A small helical binder against a MafI family immunity protein

A tyrosine sits in one of the loops of this target, a MafI family immunity protein, next to an aspartate and a glutamate. It offers an aromatic ring in a largely acidic site, which continues into a second loop and a helix. The structures and outcomes described here were computed, and none was measured at the bench.

Target sequence: MMVLKIDESKLLTDMYSDEYFPNHLVDKLKSILLTACKEIESQKPKKLEELYTITCQATELINDLQGEFEESDSEIETVARDDIVSSFEYIATMYGFTNADLEELVATRDW

Starting binder, a 64-residue miniprotein: SDEEAIEAVRKRIRLIKRLARNKEEALEDLERQKKHIEKKYGGESVYRRLLEIIEEELEEVASQ

Predicted structure:
């Protein structure tokens, strides 16, 4: 039986350690990622296409955070992009999808 | 501390340079960093040092 195996402290570590990103907005981003983990546990995807549907829905919610970052004199940019993609890769790996395509995981991003 | 601020800026610059998809994106990220340190450190003695670090990197990237 698959159980949530995500160590939350491994998510978005560069963004949390970088004062350029407000912690309360990184917290919102982490909540989106954790919700995606719960969706994976509930839906139990068997194929990569099913996984990508879940991660792209999460990505669209992340797209919606861009305005809040900008209002706080921040932005989802190069460092944030790498951290978010690395976090999705970690999630995919922990749920058994070690062959996930990183671009597909975040295919719906506009950042 | 001043040393912590300097290391944070250097770390961010290293990541920007390695991860930026093209020259324009790197320059935009560095300009954003310059504005950020002015807002955060503009009244502190370390500000001029941080600005020098970022300006040197802007020149280097622009010359590529």
């Amino acid at each position: 039986m698959m159980v949530l195996k995500i160590d939350e402290s491994k998510l978005l570590t560069d963004m949390y350690s970088d004062e350029y990103f407000p912690n309360h907005l990184v917290d919102k981003l982490k909540s989106i990622l954790l919700t995606a983990c719960k969706e994976i546990e509930s839906q139990k995807p068997k194929k990569l296409e099913e996984l990508y549907t879940i991660t792209c829905q999460a990505t669209e919610l992340i797209n919606d955070l861009q305005g809040e970052f900008e209002e706080s004199d921040s932005e989802i940019e190069t460092v944030a992009r790498d951290d978010i993609v690395s976090s999705f890769e970690y999630i995919a790996t922990m749920y058994g999808f070690t062959n996930a395509d990183l671009e597909e995981l975040v295919a719906t991003r506009d950042w | 501390s001043d040393e912590e601020a300097i290391e944070a800026v250097r770390k961010r610059i290293r990541l920007i340079k390695r991860l930026a998809r093209n020259k324009e994106e790197a320059l935009e990220d560095l300009e954003r960093q310059k504005k950020h340190i002015e807002k955060k450190y503009g009244g502190e003695s370390v500000y001029r040092r941080l600005l020098e670090i970022i300006e040197e990197e802007l020149e280097e990237v622009a010359s590529q």

The binder's first helix reached the target's Asp18, Tyr20, Val79 and Asp82. Its second helix also met Tyr20 and formed salt bridges with the target's Glu19, Asp73, Glu75 and Arg81. Each step changed the binder, starting from the running best, and was compared with that design.

The verdict on L15Y/K39D/Y41N was reduced predicted binding. The variant had no reliable placement on the target. Binder Leu15 had rested on target Val79, Lys39 had paired with target Asp73, and Tyr41 had grazed target Glu19. An aspartate facing Asp73 would turn attraction into repulsion, though the other changes may have mattered too.

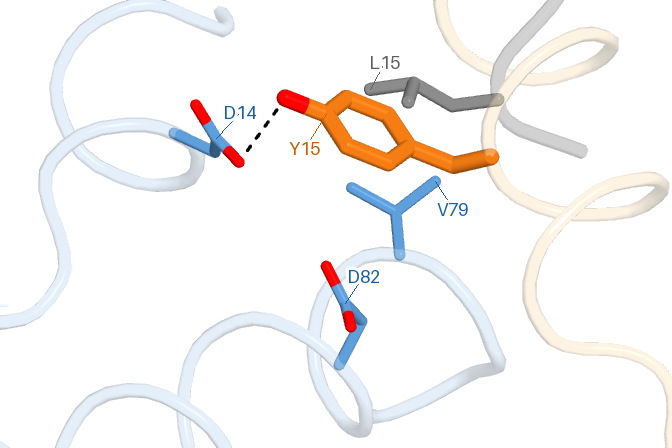
L15Y beside target Asp14, Val79 and Asp82, with the old side chain gray, the new one orange and target residues blue. The close-ups each come from a single predicted structure, whose polar contacts are dashed; the text follows the consensus of the predictions, so the two can differ.

It would seem that A8T/L15I/K39R left predicted affinity lower. Again no dependable pose emerged. Binder Ala8 had no lasting contact, isoleucine kept a nonpolar group for target Val79, and arginine kept a positive charge for target Asp73. The earlier contacts did not explain the loss.

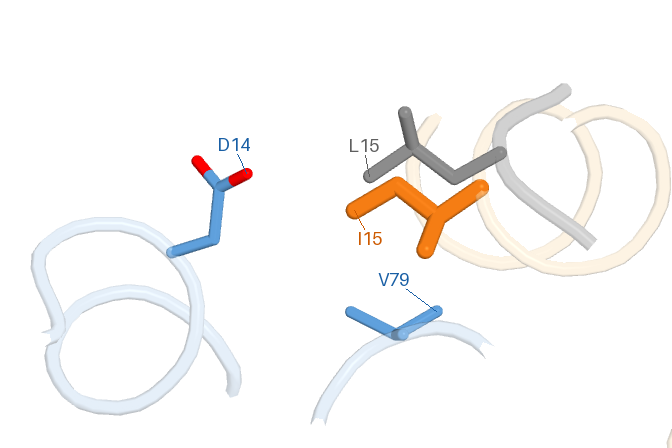
L15I, overlaid on the earlier pose, with target Asp14 and Val79.

With R12H/H36F, modelled binding improved greatly over the running best. In the first helix, binder Arg12 had lain against the target's Asp18 and Tyr20 and formed salt bridges with Asp18 and Glu77. His12 gave up those bridges, hydrogen-bonded to Asp18, and packed against Asp18, Tyr20, Phe21 and Val79. In the second helix, Phe36 kept the old histidine's contact with target Tyr20 and added Glu19, while binder Gln33 also settled against Tyr20. Close packing of rings around this aromatic patch plausibly outweighed the lost charge pairs, although neither change was tested alone. Both were carried forward.

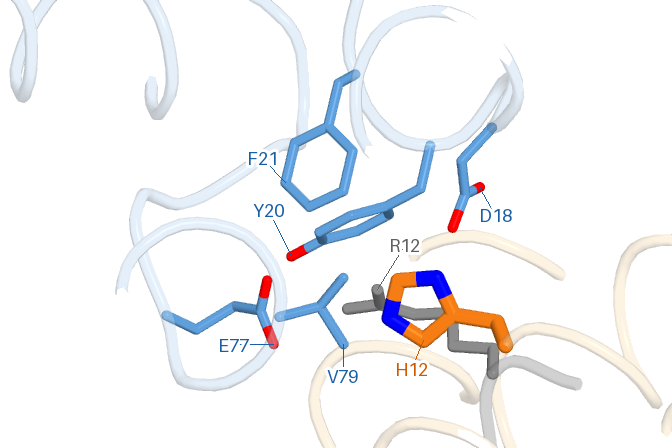
R12H among target Asp18, Tyr20, Phe21, Glu77 and Val79.

The verdict on L19K/K39R was sharply reduced predicted binding. The binder's position became uncertain. Its Leu19, in the first helix, had touched target Asp82, and its Lys39 had paired with target Asp73. Both replacements offered positive charge to an acid, so charge matching did not account for the result.

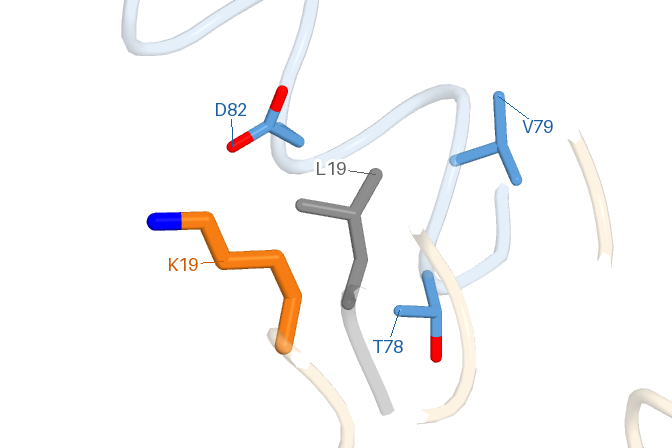
L19K near target Thr78, Val79 and Asp82.

It would seem that L15I/K39R left computed affinity much lower. The binder adopted a different pose. Its residue 15 left target Val79 for Asp82, Val85 and Ser86, and residue 39 exchanged target Asp73 for a salt bridge with Asp18. An acidic surface offers a basic side chain several partners, and finding a new one evidently did not make up for the arrangement lost.

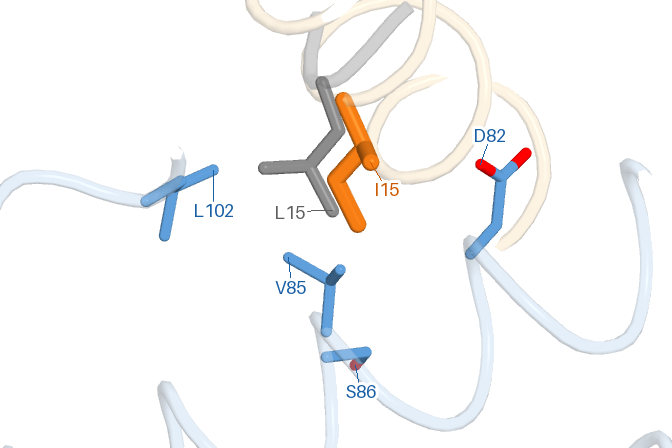
L15I with target Asp82, Val85, Ser86 and Leu102, the old binder overlaid on the new pose.

With Q33Y/L51K, predicted binding deteriorated badly against the running best. No convincing complex was obtained. Binder Gln33 had touched target Tyr20, whereas Leu51, in the third helix, had no regular contact. A lysine there might have disturbed packing between the binder's own helices, but the two changes were not separated.

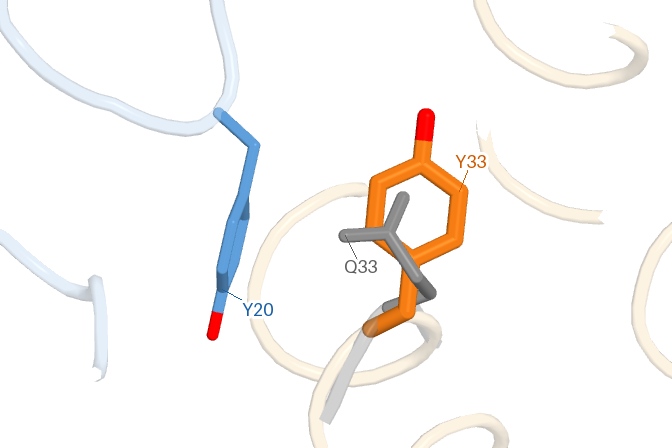
Q33Y, overlaid on the earlier pose, with target Tyr20.

The verdict on A8T/L19K/K39R was greatly reduced predicted binding. As with L19K/K39R, the model could not place the binder securely, leaving the former contacts with target Asp82 and Asp73 in doubt. Adding threonine at binder position 8, which had not steadily touched the target, did not rescue that pair.

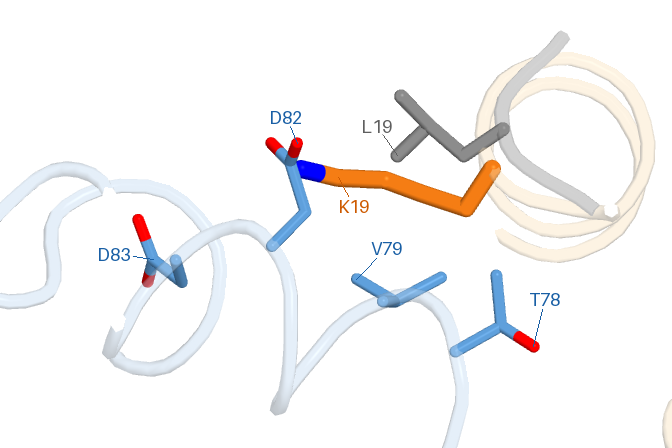
L19K, overlaid on the earlier pose, with target Thr78, Val79, Asp82 and Asp83.

It would seem that L19K/Q33Y left predicted affinity much higher. Binder Lys19 packed against target Asp82 as leucine had, and added a salt bridge. Tyr33 took over glutamine's contact with target Tyr20, presumably offering it a broader surface. Elsewhere, binder Asp29 gained a hydrogen bond to the backbone of target Thr78, and binder Tyr41 came to rest on target Glu19. Each change had fared poorly in other company, so the benefit could be assigned only to the pair. Both were retained.

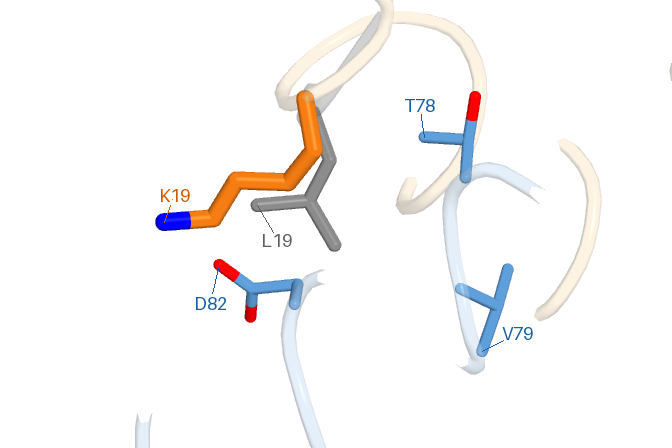
L19K with target Thr78, Val79 and Asp82.

With R21Q/K40L, modelled binding fell far below that of the running best. The pose could no longer be trusted. Binder Arg21, in a loop, had touched target Arg81 and lain near Arg109, so removing its charge might have relieved repulsion. However, leucine could not reproduce the salt bridge from binder Lys40 to target Glu19. That loss, or the loss of Arg21's packing, may have outweighed any relief.

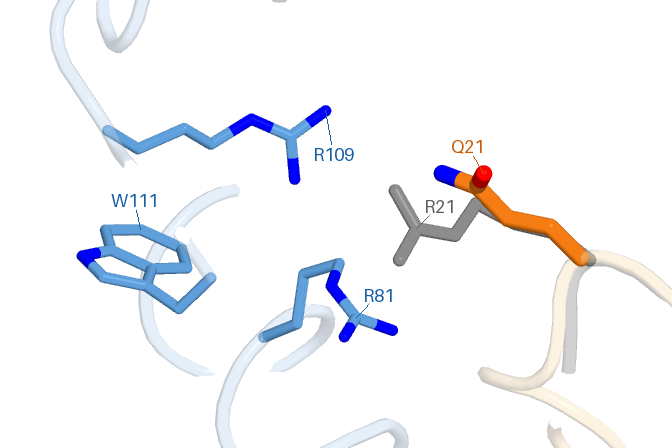
R21Q, overlaid on the earlier pose, with target Arg81, Arg109 and Trp111.

The verdict on F36Q/K40R was markedly reduced predicted binding. Binder Gln36 touched the target's Tyr20 and Asp73, where phenylalanine had covered Glu19 and Tyr20. Arg40 lacked lysine's bridge to target Glu19, instead packing on Tyr20 and Asp73 and hydrogen-bonding to their backbones. Binder Tyr41 lost its hydrogen bond and packing with Glu19, and binder Arg21 came away from target Arg81. New contacts from the first helix to target Ser17, Asp18 and Glu19 did not compensate, suggesting that the second helix's hold on Glu19 mattered.

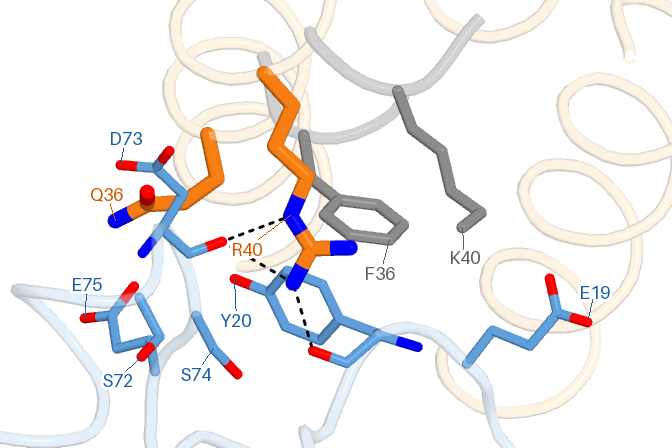
F36Q/K40R with target Glu19, Tyr20, Ser72, Asp73, Ser74 and Glu75.

It would seem that K19T/R32V/Y33N left expected affinity far lower. No clear binding mode remained. Threonine and valine could not form the salt bridges that binder Lys19 and Arg32 had made with target Asp82 and Glu75, and asparagine offered no ring to target Tyr20. Any of these losses could have contributed.

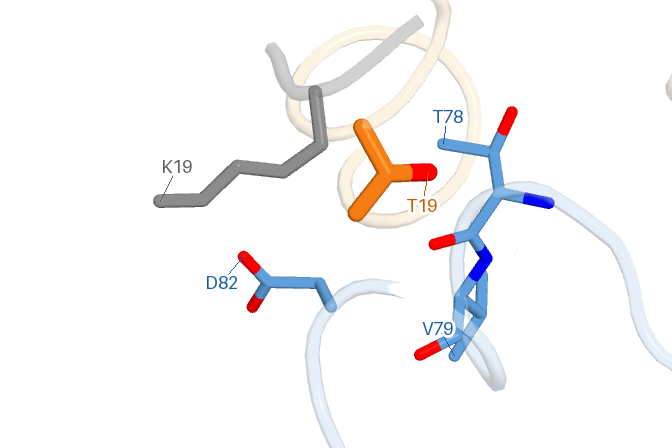
K19T, overlaid on the earlier pose, with target Thr78, Val79 and Asp82.

With E25A/D29I, computed binding deteriorated steeply against the running best. The placement was unreliable. Both acids, in the binder's second helix, had hydrogen-bonded to target Thr78, and Glu25 had also paired with target Arg81. Nonpolar side chains could do neither. These bonds were probably worth more than escaping the repulsion between binder Asp29 and target Glu77.

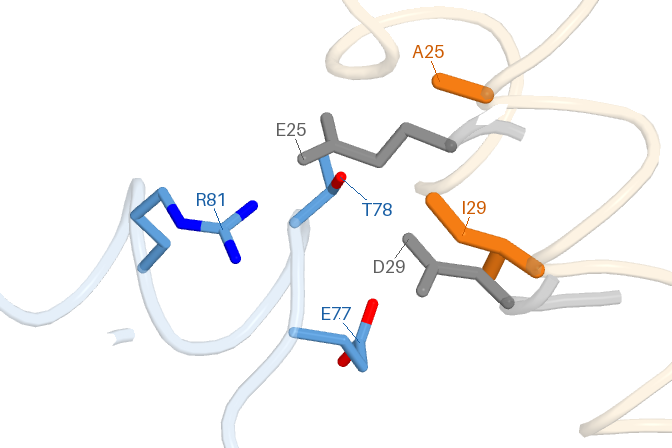
E25A/D29I beside target Glu77, Thr78 and Arg81.

The verdict on Y33S/K40R was strongly reduced predicted binding. The model found no firm pose. Serine removed most of the surface that binder Tyr33 had presented to target Tyr20. Arginine preserved the charge of Lys40, but perhaps not its fit to target Glu19, as the earlier Arg40 variant had suggested.

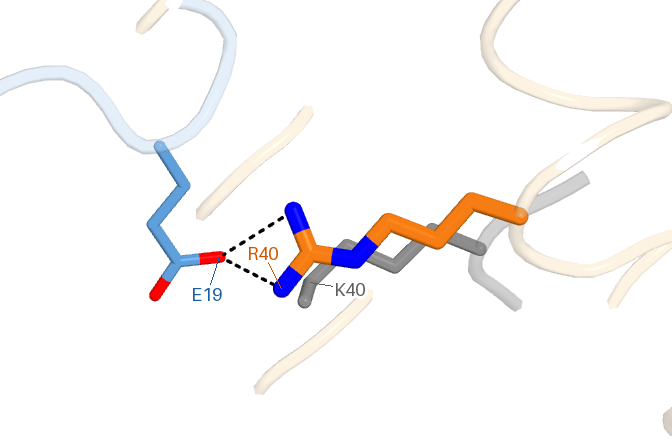
K40R with target Glu19.

It would seem that E4V/R14E/K39R left modelled affinity considerably lower. The complex was poorly defined. Neither Glu4 nor Arg14, in the binder's first helix, had a persistent target contact, and position 39 remained basic opposite target Asp73. The charge reversal at 14 might have been unwelcome near so acidic a surface, but direct contacts gave no explanation.

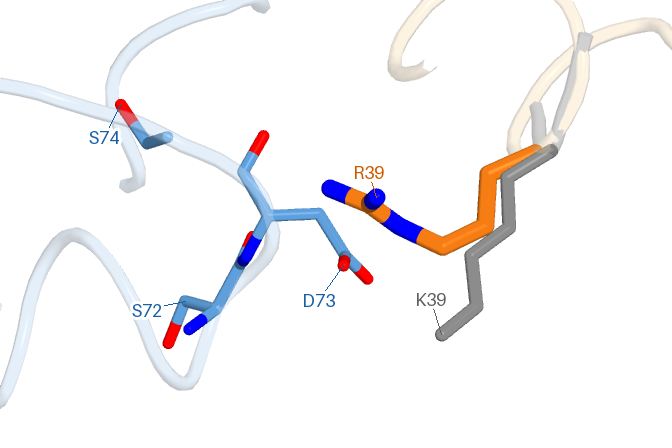
K39R, overlaid on the earlier pose, with target Ser72, Asp73 and Ser74.

With H12F/R21D/K39N, predicted binding dropped far below that of the running best. There was no credible pose to inspect. Phenylalanine kept a ring at binder position 12 but could not make histidine's hydrogen bond to target Asp18, and Asn39 lacked the charge to pair with target Asp73. Whatever attraction binder Asp21 offered to target Arg81 and Arg109 did not save the combination.

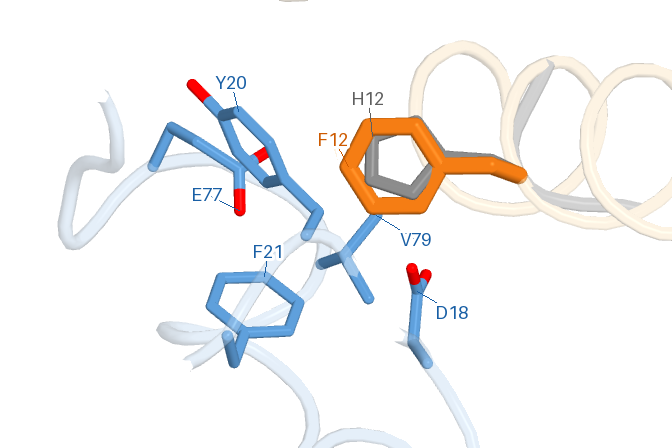
H12F, overlaid on the earlier pose, with target Asp18, Tyr20, Phe21, Glu77 and Val79.

The verdict on L15I/K39R/E57G was improved predicted binding. Binder Ile15 lay against target Val79 as leucine had. Arg39 only brushed target Asp73, without lysine's salt bridge, and position 57 in the third helix had no lasting contact before or after. These contacts did not explain the gain. L15I/K39R had done poorly before Lys19, Tyr33 and Gly57 were present, so its effect apparently depended on the surrounding sequence. All three changes were kept.

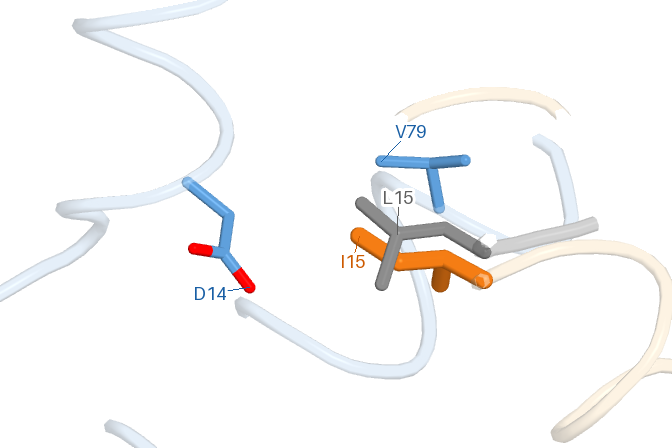
L15I with target Asp14 and Val79.

That design was the best overall, combining R12H/L15I/L19K/Q33Y/H36F/K39R/E57G. Its interface was modelled with confidence, and its predicted binding was far better than that of the starting binder.

Final sequence: SDEEAIEAVRKHIRIIKRKARNKEEALEDLERYKKFIERKYGGESVYRRLLEIIEEGLEEVASQ

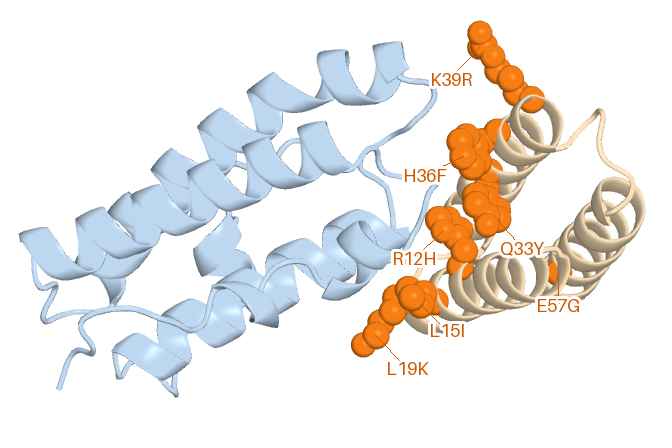
The whole final complex, with the target pale blue, the binder pale orange and side chains that differ from the start as orange spheres.

For this target, the predictions favored rings around Tyr20, supported by well-placed polar partners. On the binder, that meant histidine at 12, able both to hydrogen-bond to target Asp18 and to pack on Tyr20, Phe21 and Val79, together with tyrosine at 33 and phenylalanine at 36. An aliphatic residue at 15 covered target Val79. Binder Lys11, Lys19, Arg32 and Lys40 met the target's Asp14, Asp82, Glu75 and Glu19, respectively, with binder Tyr41 also holding Glu19. The target's Thr78 and Arg81 called instead for the acids at binder positions 25 and 29.

The predictions disfavored combinations that put small or polar nonaromatic side chains at binder positions 33 or 36, stripped the hydrogen-bonding groups from 12, 25 or 29, or replaced Lys40, even with arginine. Position 39 remained basic in every improved design, although its salt bridge proved dispensable. Because every step combined changes, and several changes fared differently in different company, these preferences apply best as a set.